The binder covers a largely nonpolar surface on a CesT family type III secretion system chaperone from Spartinivicinus. A helix bearing tyrosines and leucines runs through the site, with a hydrophobic loop at one end and, alongside, a strand whose backbone is available for hydrogen bonding.

Target sequence: MVTLAALVDSLTKKLQISQWQISGDSTYQLDVDGSISLTLFTARQRVFIISAFGQLSDDLIDYPHQLARIYQLALLRASDYQDALITTDKKQMQLQRQLVLNGLTSDQFEAAISAQLNYADELLLIIQQSHSQKLTNSNVWFP

Starting minibinder, 87 residues: DEDEEEMKKKLKKFRKKQKKFLKKNKKAFKEMWGLDDDDDEDDEEAFDKGFDNESSAESAMMFLANNFNRLSDEQKAEFLDIIKLLA

Folding the sequences together gives this model.
């Protein structure tokens, strides 16, 4: 049976990570470039991979445009529904994924984290960008 | 400003249709989300009121976007009409 500790150790060596914060028996947290908080833990024989990031706009003009672009991106990822996209009450975004621990390889673990972080980066671009030009292109996408 | 007032109306209309859509399709949502059927009919009202919370309704809609290929053709059309309100 592979453990989360072993998976994290392998990931740490491969990606040259040295800054995990560890709490409790098995919760690992990493600040990725000051933008994404990555949390890893086990529960119910699954590894939970959670990225928390960003802040949706409080501006009445920007917020609906951000939502439209986020929905468009989520639709493009429709066949890849392993990540649950969540908004919190404070308008923070999260991506959450679960992997069955039994039989999980280090390559599968790394691939899942890399894919989630790439998706988080795409979402962050939407949150951080000037949105007028991209919203025009998004409107053409929906007939 | 009048641009802000117009956007307030758009967002209010979007939220109204979003809640209506989620409540109309709650059986499909429960099935995709992996929730067991209720043993108690009283939980139906609590489930419906969960969509009054904006972050919960957004998360549900985003979940349905990620699972768009599992929606019926009618549900797909309604979903797309709703998010077009944001444009």
């Amino acid at each position: 049976m592979v453990t989360l500790a072993a998976l994290v150790d392998s990931l740490t060596k491969k990606l040259q990570i040295s800054q995990w914060q560890i709490s409790g028996d098995s919760t690992y947290q990493l600040d990725v470039d000051g933008s994404i908080s990555l949390t890893l833990f086990t529960a119910r024989q699954r590894v939970f991979i959670i990225s928390a990031f960003g802040q949706l706009s409080d501006d009445l003009i920007d917020y609906p445009h951000q939502l439209a672009r986020i929905y468009q991106l989520a639709l493009l990822r429709a066949s890849d529904y392993q990540d649950a996209l969540i908004t919190t009450d404070k308008k923070q975004m999260q991506l959450q994924r679960q992997l069955v621990l039994n039989g999980l390889t280090s390559d599968q673990f790394e691939a899942a984290i890399s894919a989630q972080l790439n998706y988080a980066d795409e979402l962050l671009l939407i949150i951080q960008q000037s949105h007028s030009q991209k919203l025009t292109n998004s409107n053409v996408w929906f007939p | 400003d009048e641009d802000e007032e117009e956007m307030k109306k758009k967002l209010k209309k979007f939220r109204k249709k979003q809640k209506k859509f989620l409540k109309k399709n709650k059986k499909a949502f429960k099935e995709m989300w992996g929730l067991d059927d209720d043993d108690d009919e009283d939980d139906e009202e609590a489930f419906d009121k969960g969509f009054d919370n904006e972050s919960s309704a957004e998360s549900a809609m985003m979940f349905l976007a990620n699972n768009f290929n599992r929606l019926s053709d009618e549900q797909k059309a309604e979903f797309l009409d709703i998010i077009k309100l944001l444009a």

All structures and binding outcomes here are predictions from a computer model, not measurements.

In the starting design, binder helix 1 lies against target residues L60, I61, Y63 and P64. Helix 3 spans the target's helix and its strand around T87, while helix 4 covers the target's helix from P64 to L75. Each candidate mutates the binder and is compared with the running best, initially the starting design. Its mutations are carried forward only if it improves on that design.

The first candidate, I83G, is computed to be strongly unfavorable. Binder I83, in helix 4, rests against target Y71, and with glycine in its place the model finds no reliable binding arrangement. Glycine removes the side chain and tends to destabilize helices, so both lost packing and a looser helix are plausible causes.

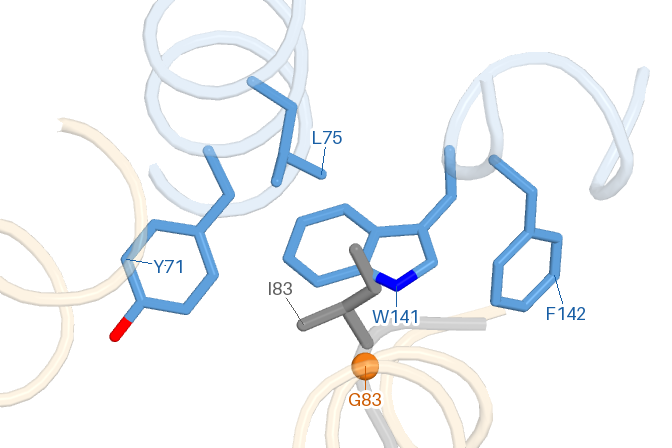
I83G is shown near target Y71 and L75, with the old side chain in gray, the new one in orange and target residues in blue. Here and below, any dashes link polar atoms that lie close in one sampled model; the text counts only contacts that most of the models share.

For R15F+N66L+N67F, the computed effect is unfavorable. Binder R15 and N66 originally form hydrogen bonds to target Y63 and the backbone of target D83, respectively, which their nonpolar replacements cannot supply. F15 instead meets target L67, F67 meets target A84, and L66 only grazes the surface. The binder shifts, gaining some contacts elsewhere but losing those between its S55 and target T87, T88 and D89. The new packing apparently fails to repay the lost hydrogen bonds.

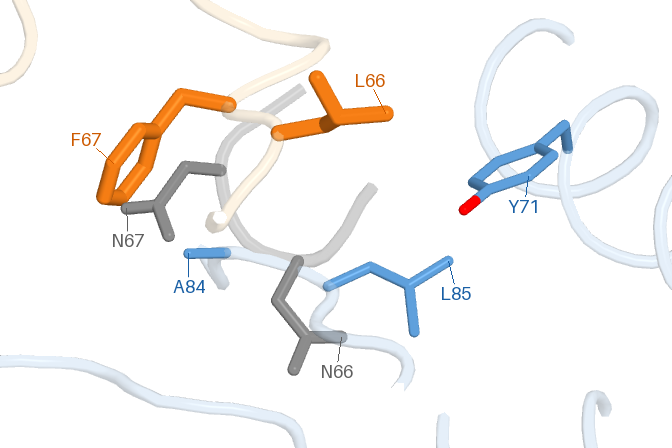
N66L and N67F appear near target Y71, A84 and L85, with the old binder superimposed on the new pose.

E4R+N67H+L86Y is computed to be strongly unfavorable. Beforehand, binder E4 touches target I61 close to the like-charged D59, binder N67 skims target Y81, and binder L86 nestles among target P64, L67, A68 and Y71. The mutant cannot be placed with confidence, so its contacts offer no explanation. Tyrosine may be too bulky for the leucine's site, but that mutation is not tested alone.

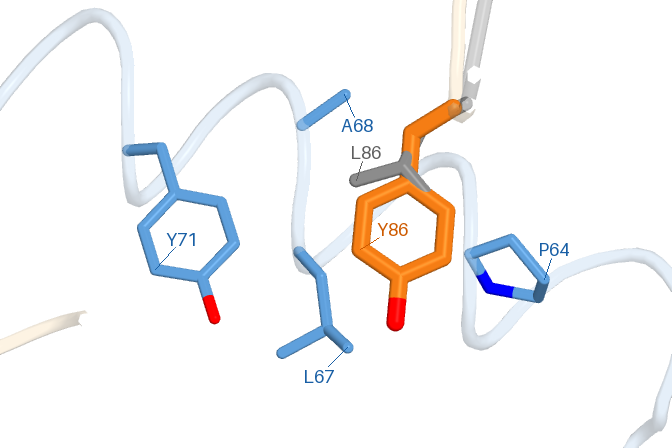
L86Y is shown among target P64, L67, A68 and Y71.

The candidate M7Q+S55D+M62F is computed to be about neutral. At binder position 7, glutamine keeps the contact with target I61 but loses L60 and P64. Aspartate at 55 retains the backbone hydrogen bond to target T87, but gives up the bond to target D89 and brings a negative charge toward it. Phenylalanine at 62 occupies the methionine's pocket, formed by target I70, Y71, L85, T87 and M93, and also reaches L67. Gains and losses may cancel, and the starting design remains the running best.

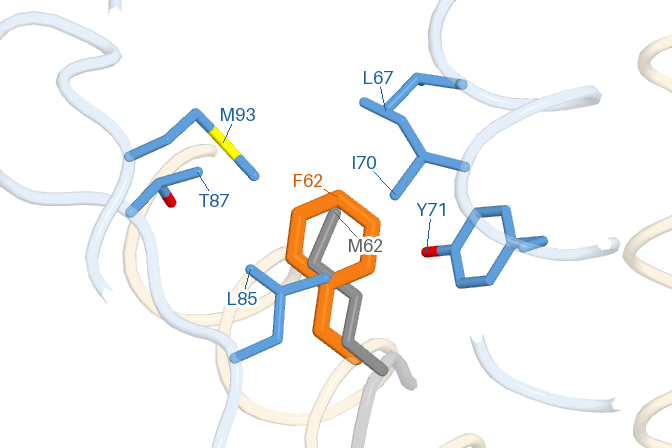
M62F is shown with target L67, I70, Y71, L85, T87 and M93.

With D3G+S59R+I83L, the computed result is strongly unfavorable. Binder S59 normally sits against target I86 and hydrogen bonds to the backbone of T87, while binder D3 brushes target I61 and binder I83 contacts target Y71. No dependable pose emerges after mutation. Arginine probably fits poorly where serine approaches the strand so closely, although the other changes may contribute.

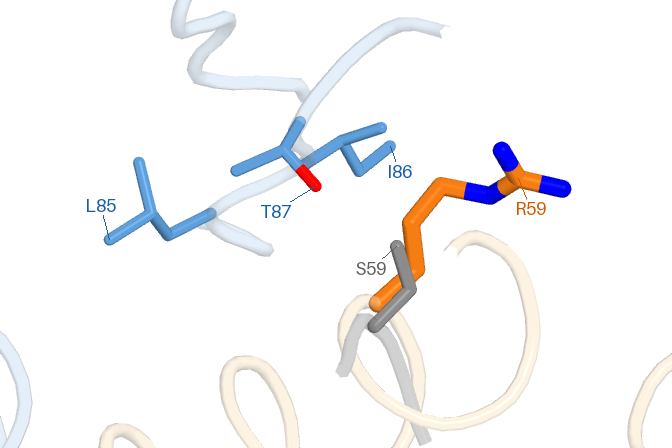
S59R is shown beside target L85, I86 and T87.

M61L+N67L+L86I is computed to be unfavorable. Binder position 61 still touches target Y71, and position 67 makes no lasting contact. Isoleucine at 86 keeps target P64, L67 and A68 and adds a backbone hydrogen bond to H65, but no longer reaches Y71. The binder also moves, breaking the hydrogen bonds from its S55 to target T87 and from its E58 to target Y71. Even modest changes of shape may thus disturb other parts of an interface.

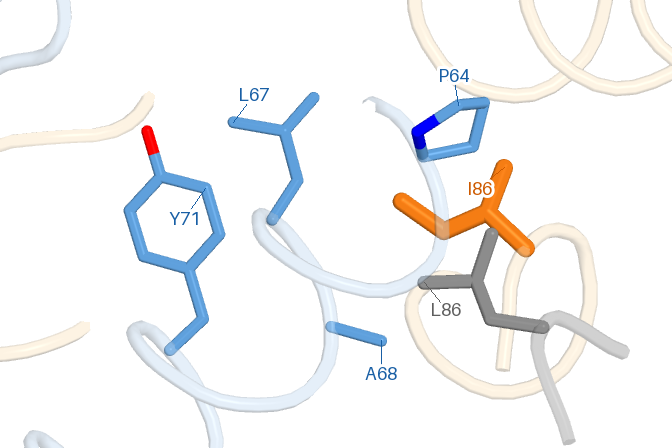
L86I is shown with target P64, L67, A68 and Y71.

The combination D1S+S55A+M62F is computed to be favorable. Binder position 1 has no stable contact before or after. Alanine at 55 trades the serine's hydrogen bonds for simple packing against target T88 and D89, and phenylalanine at 62 lies against target I70, Y71 and L85. Alanine suits a helix, and a rigid ring may fill the hydrophobic pocket better than flexible methionine. Since M62F also appears in a neutral candidate, its companions seem to matter. All three mutations enter the new running best.

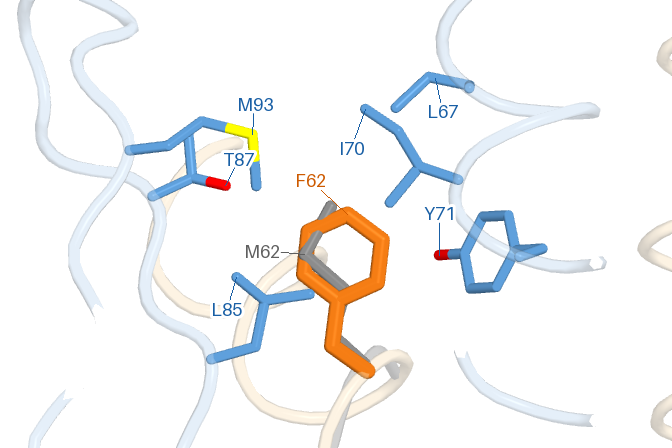
M62F is shown amid target L67, I70, Y71, L85, T87 and M93.

On this background, M7R+F14S+A55G is computed to be strongly unfavorable. Arginine at 7 exchanges packing on target L60, I61 and P64 for a hydrogen bond to H65. Serine at 14 loses the phenylalanine's light touch on target L67 and Y71. Glycine at 55 gives up the alanine's packing, although it and binder S59 each gain a hydrogen bond to target T87. The added bonds seem insufficient to offset lost nonpolar surface and, perhaps, helix stability.

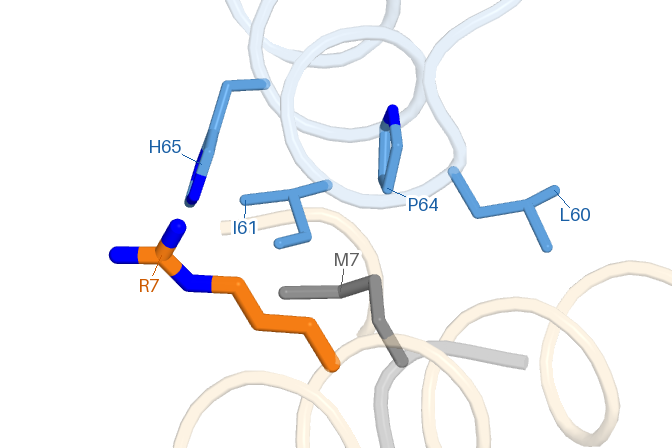
M7R is shown near target L60, I61, P64 and H65.

For E54A+A55S+F62M, the prediction is strongly unfavorable. Binder position 54 has no persistent contact in either form. The restored S55 now only skims the target, while M62 returns to the pocket. Elsewhere, binder L11 and R15 lose target Y63, and binder F79 loses target Y71, though binder N66 gains a hydrogen bond to target Y119. This supports the pairing of A55 with F62, with the caveat that E54A may have an effect of its own.

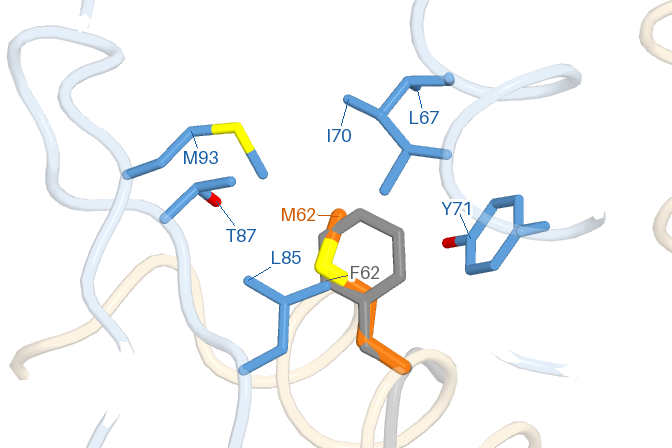
F62M is shown with target L67, I70, Y71, L85, T87 and M93.

S59V+F62V+F79R is computed to be strongly unfavorable. Valine at 59 lacks the serine's hydroxyl and loses hold of the target strand. The smaller side chain at 62 leaves its pocket for target A84 and I86 as the binder shifts. Arginine at 79 keeps target L75 but loses Y71. Removing a strand anchor together with the aromatic packing around target Y71 likely accounts for the result.

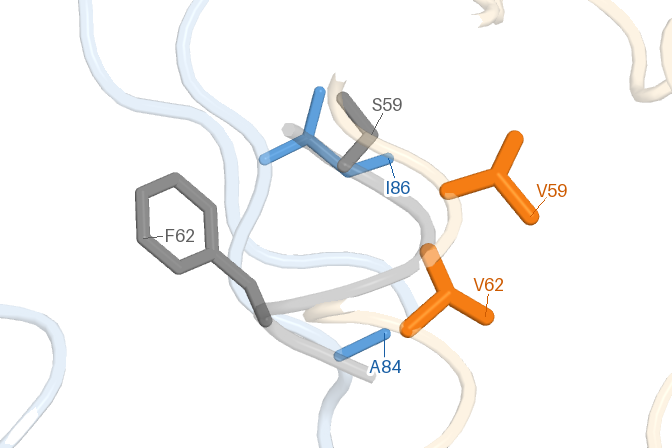
F62V and S59V appear near target A84 and I86, with the old binder superimposed on the new pose.

The single mutation D81E is computed to make essentially no difference. Neither side chain at this helix 4 position steadily engages the target, and the charge is conserved. The running best keeps D81.

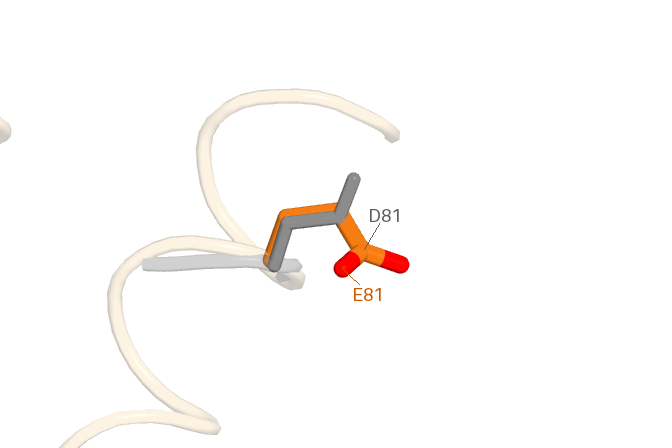
D81E is shown with no target residue close enough to be drawn.

The computed effect of D3I+W33I+A65N is strongly unfavorable. Isoleucine at 3 gains packing on target I61. Asparagine at 65 keeps the alanine's contact with target L75 and adds a hydrogen bond to the backbone of Y71, but binder N66 loses its bond to target D83 and binder F79 loses target L75. The larger, polar residue may crowd this junction. Binder W33 has no steady contact with the target, nor does its replacement, so any cost there may come through the binder's own fold.

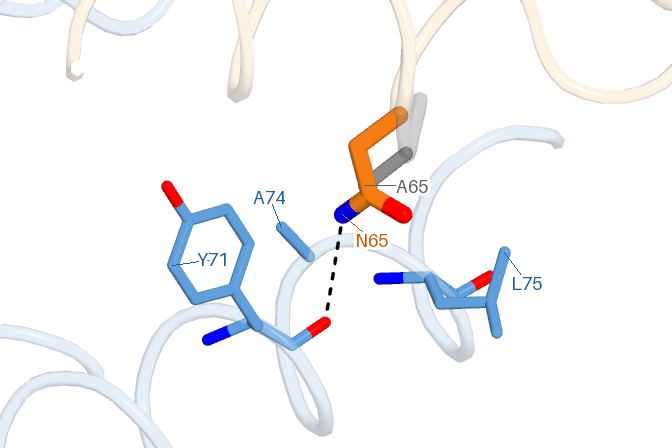
A65N is shown beside target Y71, A74 and L75.

E4K+S59A+I83Q is computed to be strongly unfavorable. Lysine at 4 still touches target I61 and removes the like-charge pairing with target D59. Alanine at 59, however, loses both target I86 and the hydrogen bond to the T87 backbone. Glutamine at 83 stays against target Y71, which also gains a hydrogen bond from binder Q18. Any electrostatic relief appears outweighed by the missing hydroxyl, the more polar packing at 83, or both.

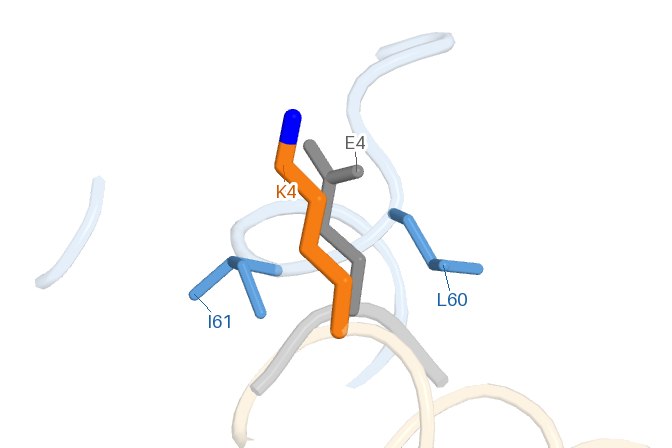
E4K is shown near target L60 and I61.

Made alone, E58L is computed to be favorable. The glutamate in binder helix 3 lies against target L67 and hydrogen bonds to Y71, whereas leucine keeps L67 and reaches across to target T87. The bond to Y71 disappears, as does that from binder R15 to target Y63. A reasonable inference is that this space between the target's helix and strand suits a nonpolar side chain better than a charged one, which is costly to withdraw from water. E58L joins the running best.

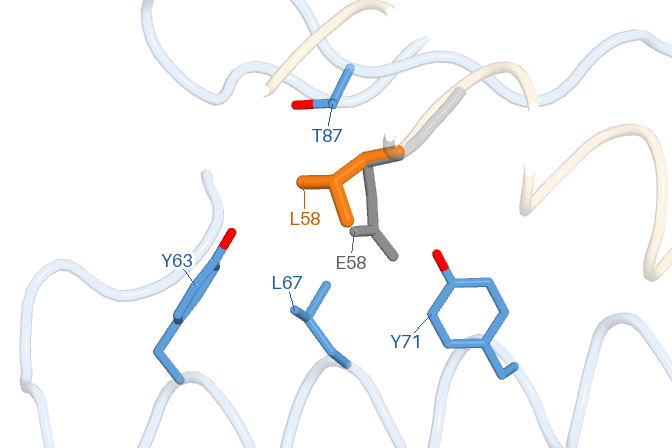
E58L is shown among target Y63, L67, Y71 and T87.

For D3E+M7N+K76Q, the computed outcome is favorable. The longer glutamate at 3 settles against target I61, which aspartate only brushes. Asparagine at 7 gives up some of the methionine's packing but keeps target P64 and hydrogen bonds to the backbone of target L60. Its short amide may suit this loop, since neither glutamine nor arginine makes that bond in earlier candidates. Binder position 76 has no stable contact either way. The individual contributions are not separated, and all three mutations are carried forward.

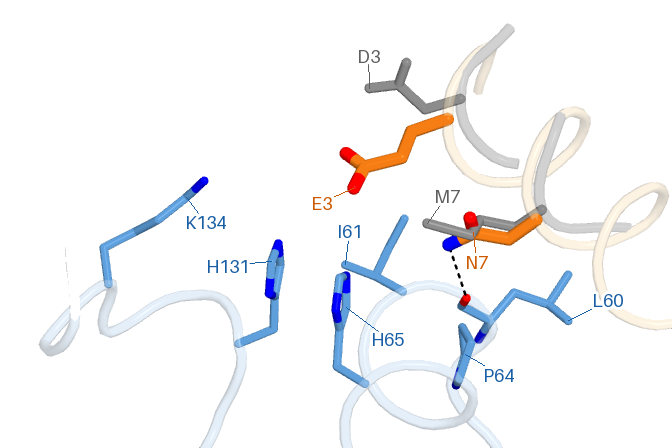
M7N and D3E are shown near target L60, I61, P64 and H65.

E3L+L11A+L80G is computed to be strongly unfavorable. Leucine at 3 preserves contact with target I61, but alanine at 11 no longer reaches target Y63 and P64, and binder E4 loses its proximity to target D59 and L60. Glycine at 80 removes a marginal contact with target L75 and may weaken helix 4. Lost packing at 11 and added flexibility at 80 are both plausible causes.

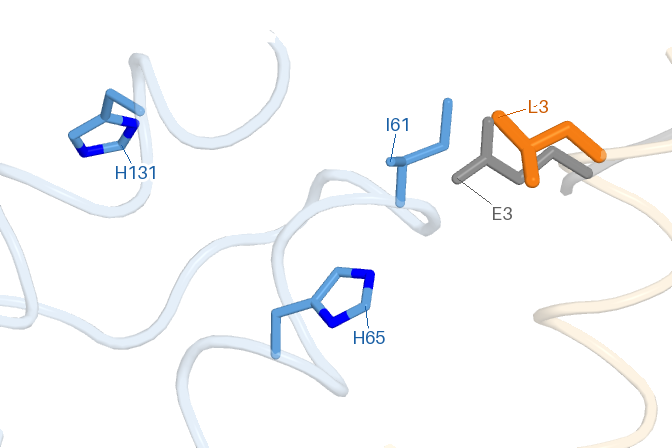
E3L is shown with target I61, H65 and H131.

The best design overall carries D1S+D3E+M7N+S55A+E58L+M62F+K76Q. It is computed to be far more favorable than the starting design, and its interface is predicted with confidence.

Final sequence: SEEEEENKKKLKKFRKKQKKFLKKNKKAFKEMWGLDDDDDEDDEEAFDKGFDNEASALSAMFFLANNFNRLSDEQQAEFLDIIKLLA

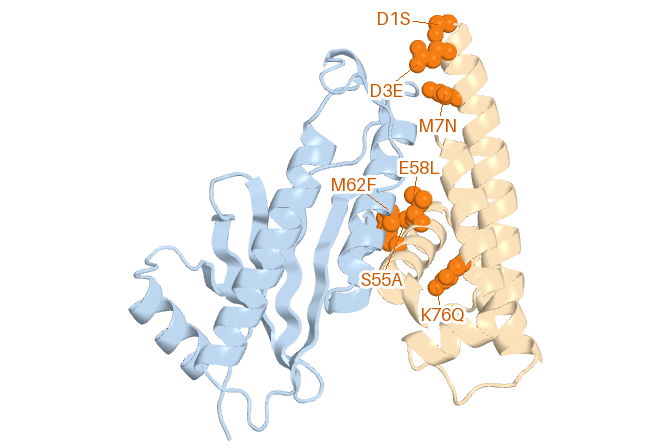
The final complex is shown with the target in pale blue, the binder in pale orange and the side chains that differ from the start as orange spheres.

Against this target, the predictions favor close hydrophobic packing around Y71 and its neighbors L67 and L75. Binder helix 3 supplies leucine at 58, the only improvement traced to a single mutation, along with methionine at 61, an aromatic ring at 62 and small alanines at 55 and 65. Helix 4 completes the cover with F79, I83 and L86, while L11 in helix 1 rests on target Y63 and P64. The favored polar contacts include short side chains that meet the target's backbone: binder S59 at target T87 and binder N7 at target L60.

The predictions disfavor glycine at binder position 83. With less certainty, because these mutations come in groups, they also argue against replacing S59, shrinking L11 or F62, reshaping L86, and placing polar side chains at 65, 79 or 83. An added hydrogen bond is not expected to rescue a design that gives up its central packing.